The target is L-2-amino-thiazoline-4-carboxylic acid hydrolase from the Terrabacteria group.

Target sequence: MKRSYIEESFDEMAREASADRADALVRKMQERLSVLRRENADASKERMRHLESQILPSIAAYETLQDVMPKEEAFLAIHACVESNAWKKRKGFERLMHVPGMYRLMPWVFAKGTRASFNEAAGFEADEIQIGDGVWRIDMAKCPYYDVCGAYGCPELCGCFCDSDDICYADLHPKLIWHRTKTLGRGDDCCDFSLRIEGR

Starting nanobody, numbered sequentially along the chain: QVQLQESGGGLVQAGGSLRLSCAASERIDSIFSMGWYRQAPGKEREFVATIILDGSTLYADSVKGRFTISRDNAKNTVYLQMNSLKPEDTAVYYCAALNIIDGKFNVYWGQGTQVTVSS

Folding the sequences together gives this model.
Amino acid sequence: MKRSYIEESFDEMAREASADRADALVRKMQERLSVLRRENADASKERMRHLESQILPSIAAYETLQDVMPKEEAFLAIHACVESNAWKKRKGFERLMHVPGMYRLMPWVFAKGTRASFNEAAGFEADEIQIGDGVWRIDMAKCPYYDVCGAYGCPELCGCFCDSDDICYADLHPKLIWHRTKTLGRGDDCCDFSLRIEGR
Amino acid sequence: QVQLQESGGGLVQAGGSLRLSCAASERIDSIFSMGWYRQAPGKEREFVATIILDGSTLYADSVKGRFTISRDNAKNTVYLQMNSLKPEDTAVYYCAALNIIDGKFNVYWGQGTQVTVSS
Repeated sequence: MKRSYIEESFDEMAREASADRADALVRKMQERLSVLRRENADASKERMRHLESQILPSIAAYETLQDVMPKEEAFLAIHACVESNAWKKRKGFERLMHVPGMYRLMPWVFAKGTRASFNEAAGFEADEIQIGDGVWRIDMAKCPYYDVCGAYGCPELCGCFCDSDDICYADLHPKLIWHRTKTLGRGDDCCDFSLRIEGR
Repeated sequence: QVQLQESGGGLVQAGGSLRLSCAASERIDSIFSMGWYRQAPGKEREFVATIILDGSTLYADSVKGRFTISRDNAKNTVYLQMNSLKPEDTAVYYCAALNIIDGKFNVYWGQGTQVTVSS
């Protein structure tokens, strides 16, 4: 049974928040997560992967920390946890960029990865505006990170995951240009992702 | 684990042609990309050409119009046709493959084959 990185980190978050209440906070978070899993048990395999890895544990942890701290402090704790994980993922991409010319492949890599993991079965709706010739440009009009966090009354959490995309992908190579100016999490009508080779 | 075997290197006069082959231990239609890099003495390894799973090709500017990468899925082999060779093309040529296993990128290298272009 594999725990998400958020679950693995929660013991420390709870101790830092309140040493004498930490065990109770951990139990409450685990109980809440169990309820969230049951309420989403009918999700597809594709959707469940996103729910289990990040969405549901983040919601459970965020709600539970609010027993002992203000909402904005609980948000910062979840945000820091997500950011820390994003930096670990980024190191893998940085190693890949050391392969000469690898940056030329990255828009194609993103197109294939998006179709495999961020698809309609998982609850995403993407318009492929421009794919090919060194460009991966999409509008993501629907996203389970936004939808599920909103359904549980914490739409602001979506921003943690949006910020993690910038950490993972921005400035990986001088000739590989990452842009996103809009996010569903900030109230925009889509996330306007772009990864392109310079000059394209 | 992908294993790559290069062949076809050798000595050739300037203006001549040479064809490199790279045979993969796994089906190349499941490998994300395969390509060629080269390293001249005292220089860093540099990109030459790659062919991607969808058949798209990429070339370094220095070889465009002279080199052609292709693949034969039945033979599990990628080829680099090198025409109009120049002494500056002298290098060890390495085959490289990229695949994705469990969401992780893996890069595999061959041992290299020497290409020497005499003037």

All structures and changes in binding described here are computational predictions, and none has been checked by experiment.

## Variant 1: Phe32Tyr

Problem: What does Phe32Tyr, in the binder's CDR1, do to binding?

Solution: Predicted affinity falls sharply, so the starting design remains the parent sequence. Phe32 lies against target Trp108, Val109 and Lys112, whereas the tyrosine variant cannot be placed reliably on the target. Tyrosine adds only a hydroxyl, which suggests that this helical patch lacks either room or a hydrogen-bond partner for it.

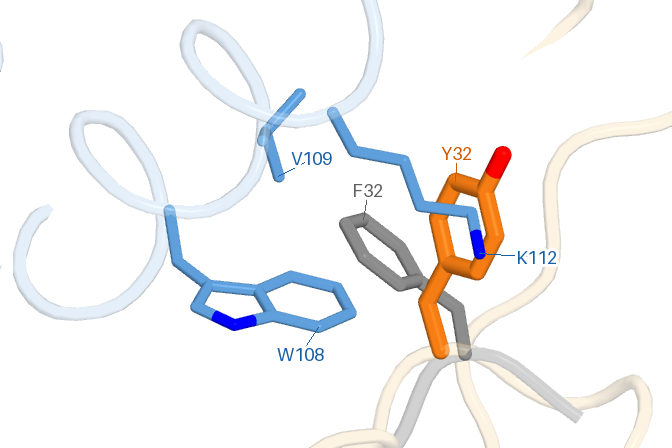
Phe32Tyr overlaid on the parent complex near target Trp108, Val109 and Lys112, with the old side chain gray, the new one orange and target residues blue. Only one of the repeated predictions is pictured each time, with dashes for its possible hydrogen bonds; only those that persist from model to model count as bonds in the text.

## Variant 2: Asp54Ser

Problem: How does the binder respond to Asp54Ser in CDR2?

Solution: It is predicted to bind far more weakly, and Asp54 stays. The aspartate rests against target Trp108, but with serine no dependable complex emerges. The shorter, neutral side chain may give up that contact or alter the shape of the loop.

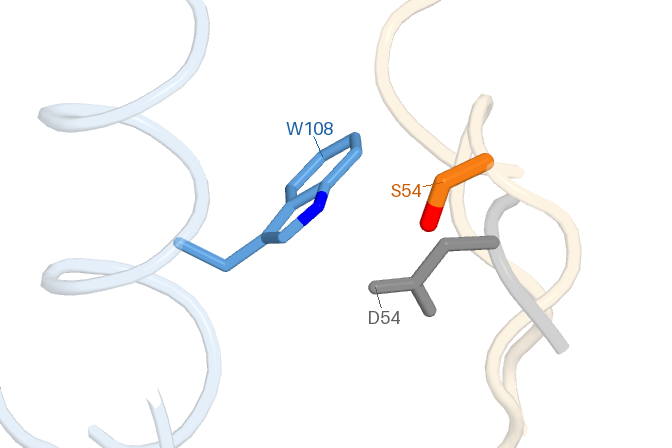
Asp54Ser beside target Trp108.

## Variant 3: Ser56Asn

Problem: What follows from Ser56Asn, also in CDR2?

Solution: Predicted affinity rises, and Asn56 joins the parent sequence. Serine has no lasting contact with the target, while the longer asparagine reaches target Trp108, where its flat amide plausibly suits the indole ring. Binder Phe105 also gains target Gly92. These gains appear to outweigh the losses: binder Tyr37 gives up its contact and backbone hydrogen bond with target Pro100, and binder Leu98 eases away from target Met102.

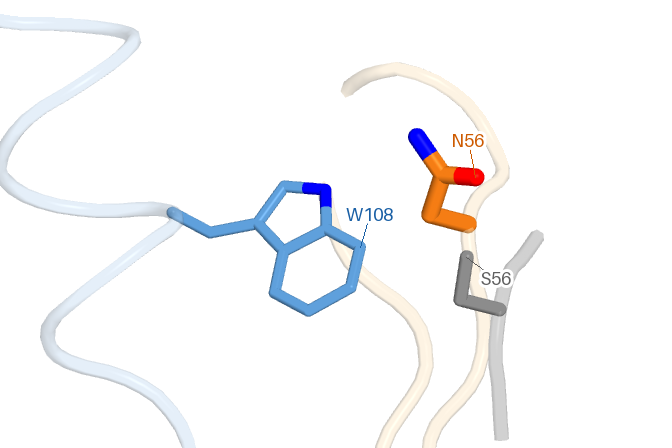
Ser56Asn beside target Trp108.

## Variant 4: Leu98Ile and Phe105Met

Problem: What happens when CDR3 takes both Leu98Ile and Phe105Met?

Solution: The variant is predicted to bind more weakly and is set aside. Leu98 grazes target Leu96, Met102 and Leu105, and isoleucine only grazes Leu96 and Val109. Phe105 covers target Gly92, Phe93 and Leu96, whereas methionine meets Phe93, Val109, Phe110 and Gly113, with its backbone hydrogen-bonded to target Tyr169. The whole binder sits differently, so the new contacts may reflect an alternative, poorer fit.

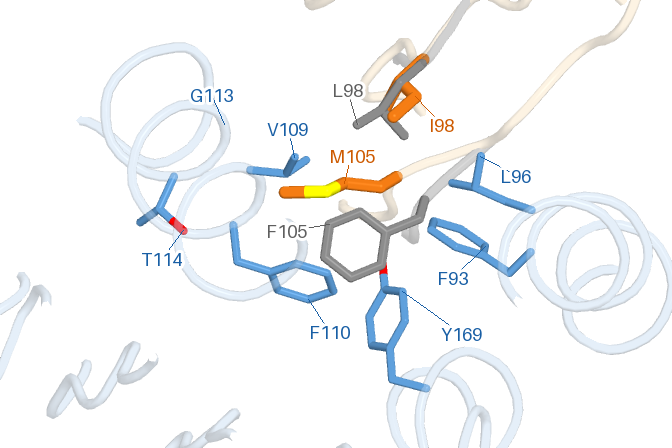
Leu98Ile and Phe105Met near target Phe93, Leu96, Val109, Phe110 and Tyr169, with the old binder overlaid on the new arrangement.

## Variant 5: Asp54Thr and Phe105Val

Problem: How does Asp54Thr in CDR2 fare alongside Phe105Val in CDR3?

Solution: Predicted affinity falls steeply, and neither is kept. In the parent sequence, Asp54 now only brushes target Trp108, while Phe105 sits on target Gly92, Phe93 and Leu96. The variant has no well-defined placement. Valine is probably too short to replace the ring, although losing the aspartate may also contribute.

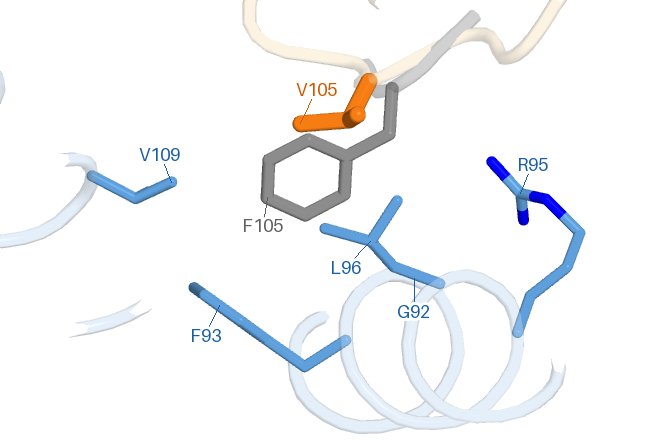
Phe105Val overlaid on the parent complex near target Gly92, Phe93 and Leu96.

## Variant 6: Leu58Ile and Phe105Ser

Problem: What is the effect of Leu58Ile in CDR2 with Phe105Ser in CDR3?

Solution: The pair is predicted to bind much more weakly, leaving the parent sequence unchanged. Leu58 normally meets target Arg104 and Leu105, and Phe105 the patch around target Phe93, but this variant yields no trustworthy complex. A small polar serine seems ill suited to that nonpolar patch, though its effect cannot be separated from the altered branching at position 58.

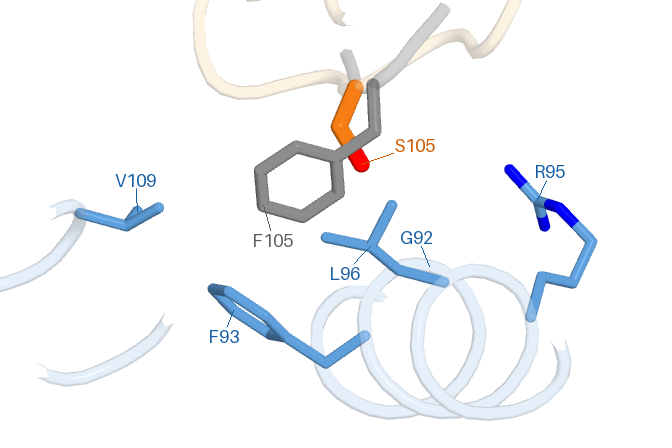
Phe105Ser near target Gly92, Phe93 and Leu96.

## Variant 7: Phe32Asn and Asp54Phe

Problem: Phe32Asn removes a ring from CDR1, and Asp54Phe adds one to CDR2. What results?

Solution: Predicted affinity falls a long way, and both are discarded. Phe32 engages target Trp108, Val109 and Lys112, and Asp54 lightly touches that same tryptophan. With both replaced, the binder's position is uncertain. Asparagine probably cannot supply the lost nonpolar surface, and the bulk at position 54 may carry its own cost.

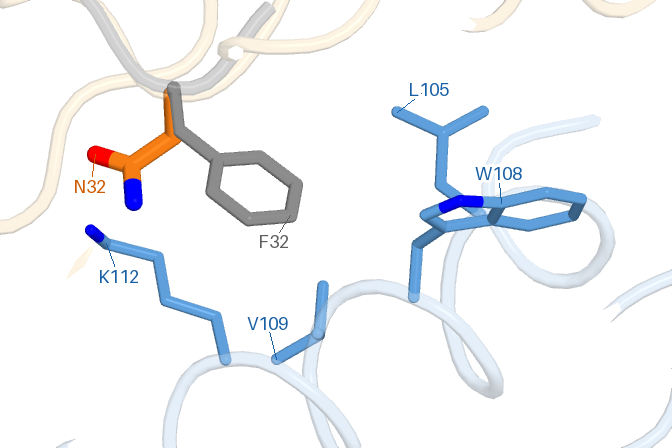
Phe32Asn overlaid on the parent complex near target Trp108, Val109 and Lys112.

## Variant 8: Phe105Glu and Val107Trp

Problem: How do Phe105Glu and Val107Trp, both in CDR3, affect binding?

Solution: The variant is predicted to bind far more weakly and is dropped. Phe105 contacts target Gly92, Phe93 and Leu96, and Val107 contacts target Val99, but no reliable arrangement is found for their replacements. Burying a carboxylate on such a nonpolar surface is likely to be costly, and tryptophan may crowd the space that valine occupies.

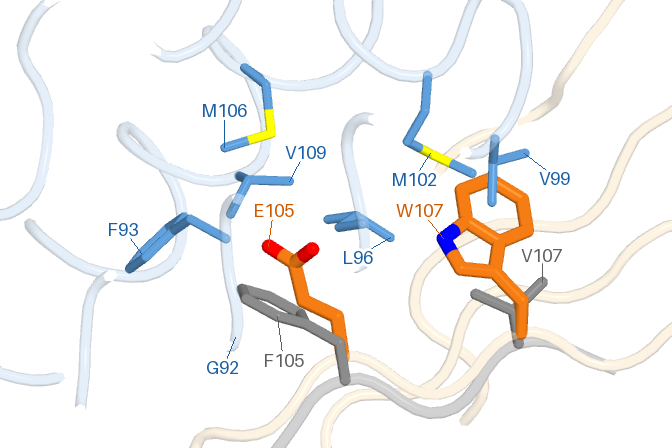
Phe105Glu and Val107Trp overlaid on the parent complex near target Phe93, Leu96 and Val99.

## Variant 9: Leu53Tyr and Leu98Trp

Problem: What comes of two larger side chains, Leu53Tyr in CDR2 and Leu98Trp in CDR3?

Solution: Predicted affinity falls greatly, so both leucines stay. Leu53 only skims target Lys112, while tyrosine lies against target Trp108. Trp98 replaces light contacts with firmer ones on target Val99, Met102 and Leu105. Binder Tyr37 regains its contact and hydrogen bond with target Pro100, and binder Asp54 hydrogen-bonds to target Trp108.

However, binder Thr50 and Leu58 both lose target Leu105, and binder Phe105 loses target Gly92. The large rings may gain their contacts by displacing more valuable ones, though the contacts alone do not explain so large a fall.

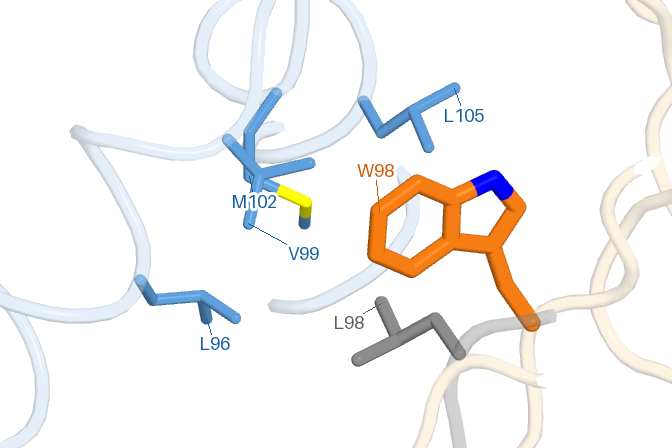
Leu98Trp among target Leu96, Val99, Met102 and Leu105.

## Variant 10: Thr50Met

Problem: Which way does Thr50Met in CDR2 move binding?

Solution: This variant is predicted to bind more tightly and becomes the parent sequence. Both side chains touch target Leu105, but the longer, less polar methionine probably complements a leucine better. Binder Tyr37 also recovers its contact with target Pro100 and its hydrogen bond to that residue's backbone.

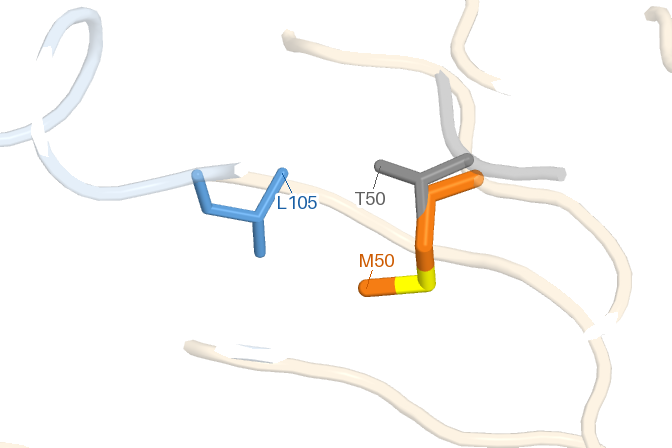
Thr50Met beside target Leu105.

## Variant 11: Leu98Val

Problem: What does Leu98Val in CDR3 do on its own?

Solution: Predicted affinity falls sharply, and Leu98 is retained. The leucine makes only glancing contact with target Leu96, Met102, Leu105 and Val109, yet the valine variant has no convincing fit. Such light contacts hardly account for the loss. Leucine may fill space between the chains or support CDR3 in a way that the shorter, beta-branched valine cannot.

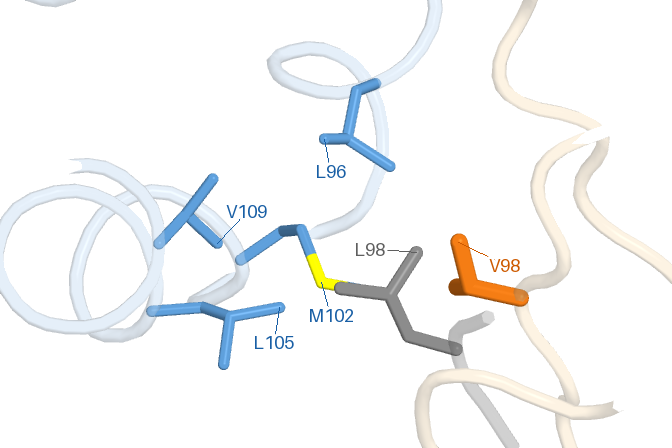
Leu98Val among target Leu96, Met102, Leu105 and Val109.

## Variant 12: Asn56Asp

Problem: Asn56Asp turns a CDR2 amide into a carboxylate. How does binding respond?

Solution: The variant is predicted to bind much more weakly, so Asn56 stays. Asparagine leans on target Trp108, whereas aspartate leaves the complex unresolved. Because the two are nearly the same size, the likely cause is the negative charge beside the indole ring or the loss of the amide's hydrogen-bond donor.

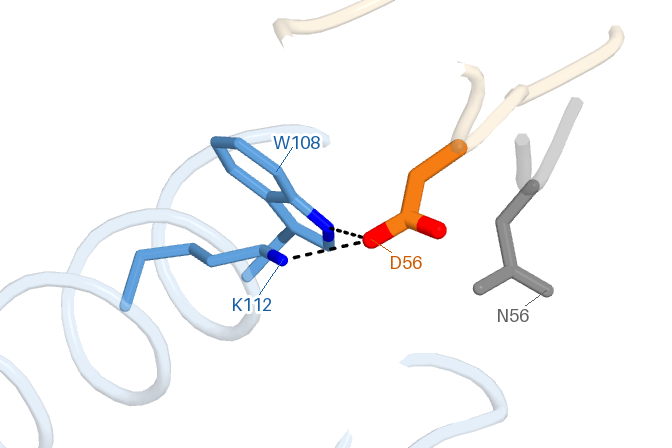
Asn56Asp near target Trp108 and Lys112.

## Variant 13: Ile52Thr and Phe105Ile

Problem: What happens with Ile52Thr in CDR2 and Phe105Ile in CDR3?

Solution: A large fall in predicted affinity rules out the pair. Ile52 spans target Leu105 and Trp108, and Phe105 now spans target Gly92, Phe93, Leu96 and Val109. The variant cannot be positioned with any certainty. Both substitutions shrink a nonpolar contact surface, and either could be responsible.

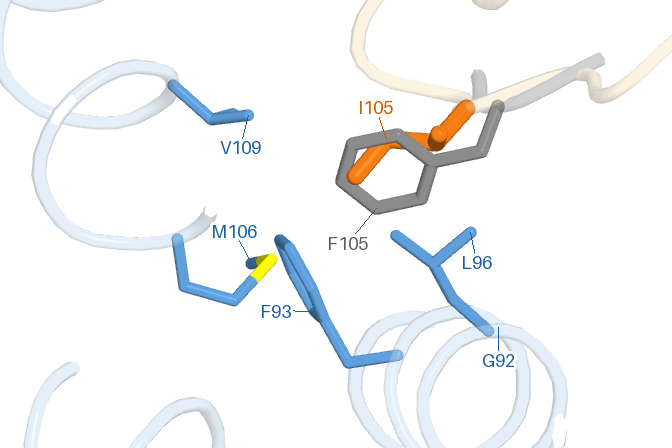
Phe105Ile near target Gly92, Phe93, Leu96 and Val109.

## Variant 14: Tyr59Glu and Asn99Glu

Problem: How does the binder fare with Tyr59Glu in CDR2 and Asn99Glu in CDR3?

Solution: Predicted affinity rises, and both glutamates enter the parent sequence. Position 59 only brushes target Arg104 before and after, and position 99 has no persistent target contact in either form, so the contacts do not explain the gain. Longer-range attraction to target Arg104 and Lys112 is possible, but neither substitution can be credited alone.

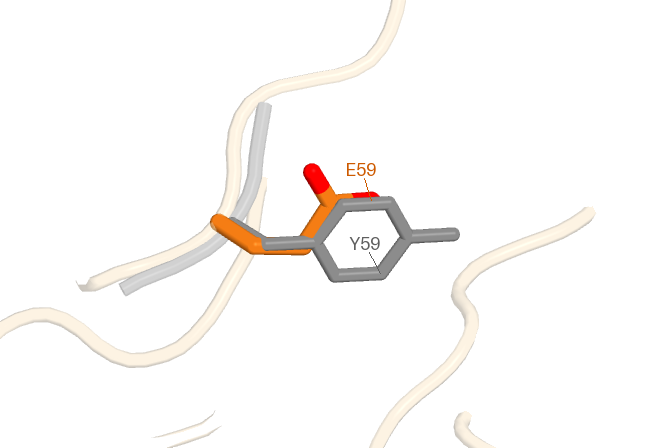
Tyr59Glu, with no target residue near enough to be drawn.

## Variant 15: Ile52Arg and Leu58Tyr

Problem: What is the result of combining Ile52Arg and Leu58Tyr in CDR2?

Solution: The combination is predicted to bind far more weakly and is not carried forward. Ile52 and Leu58 share target Leu105, and also reach target Trp108 and Arg104, respectively. No credible complex is obtained once they are replaced. Arginine would bring charge onto nonpolar surface near target Arg104, and tyrosine may be too bulky.

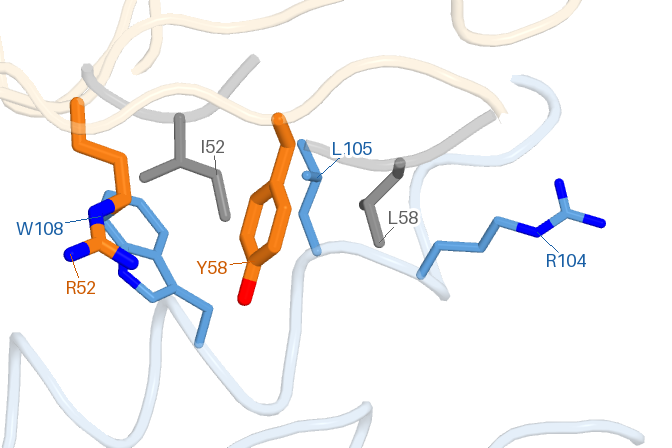
Ile52Arg and Leu58Tyr near target Arg104, Leu105 and Trp108.

## Variant 16: Met50Phe and Leu58Val

Problem: What do Met50Phe and Leu58Val do together in CDR2?

Solution: The variant is predicted to bind more tightly and takes over as the parent sequence. Position 50 keeps target Leu105, and position 58 keeps target Arg104 and Leu105. Binder Phe47 gains that same leucine as binder Ile52 loses it, and binder Leu98 settles onto target Leu96. A larger ring beside a smaller neighbour may fit better around target Leu105, apparently enough to offset binder Lys64 approaching the similarly charged target Arg200.

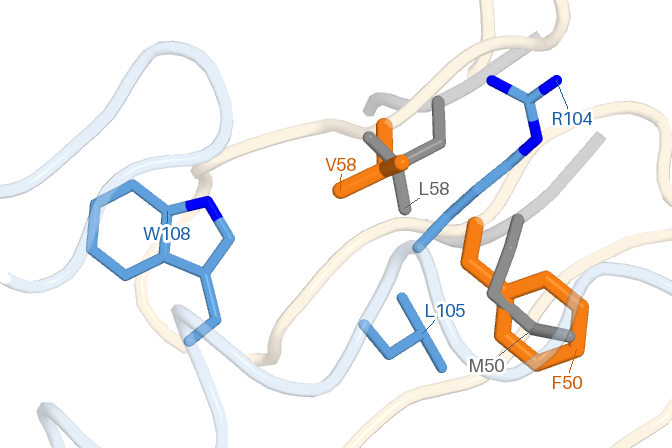
Met50Phe and Leu58Val near target Arg104, Leu105 and Trp108.

## Variant 17: Asn56Trp and Asp102Gln

Problem: How does binding change with Asn56Trp in CDR2 and Asp102Gln in CDR3?

Solution: Predicted affinity falls steeply, and the parent sequence stands. Tryptophan contacts target Trp108 as asparagine does, and binder position 102 has no stable contact either way. Binder Phe105 loses target Val109, although binder Lys64 also moves clear of target Arg200. These shifts explain little of the loss, which may come from bulk at position 56 or the removal of a negative charge.

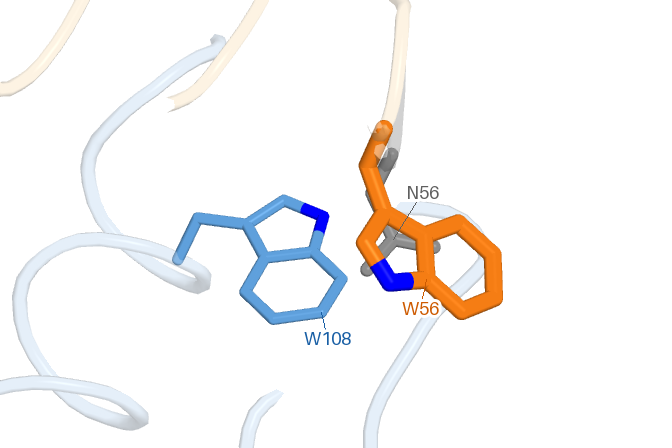
Asn56Trp beside target Trp108.

## What the predictions favor

Variant 16 ranks best overall and is predicted to bind far more tightly than the starting design. It carries Thr50Phe, Ser56Asn, Leu58Val, Tyr59Glu and Asn99Glu.

Final sequence: QVQLQESGGGLVQAGGSLRLSCAASERIDSIFSMGWYRQAPGKEREFVAFIILDGNTVEADSVKGRFTISRDNAKNTVYLQMNSLKPEDTAVYYCAALEIIDGKFNVYWGQGTQVTVSS

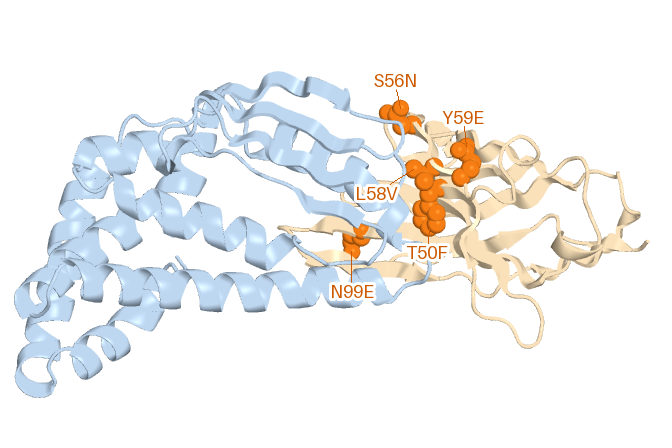
The whole final complex, with the target pale blue, the binder pale orange and side chains that differ from the start as orange spheres.

The predictions favor a binder that covers the target's largely nonpolar helical surface with closely sized side chains. Phenylalanine is preferred at binder position 32, against target Trp108, Val109 and Lys112, and at position 105, against target Gly92, Phe93, Leu96 and Val109, although position 105 is only ever varied alongside another. Target Leu105 is best served by a large hydrophobic residue at binder position 50, with Phe47 and a compact Val58 nearby. Target Trp108 suits a nonpolar Ile52 and a neutral amide at position 56. In CDR3, Leu98 meets target Leu96, and Ile100 meets target Val109.

The binder's framework completes the modelled interface. Its Tyr37 and Trp109 touch target Val99, its Tyr37 also hydrogen-bonds to the backbone of target Pro100, and its Asp61 forms a salt bridge with target Arg200. Added negative charge is favored at binder positions 59 and 99, taken as a pair, outside the close contacts.

On the binder, the predictions argue against polar groups at positions 32, 52 and 105, an acid at position 56, and replacing Asp54 or Leu98, however light their contacts look. Pairs that put bulky rings at positions 53, 54, 56, 58, 98 or 107 are also predicted to bind much more weakly, even where new contacts appear.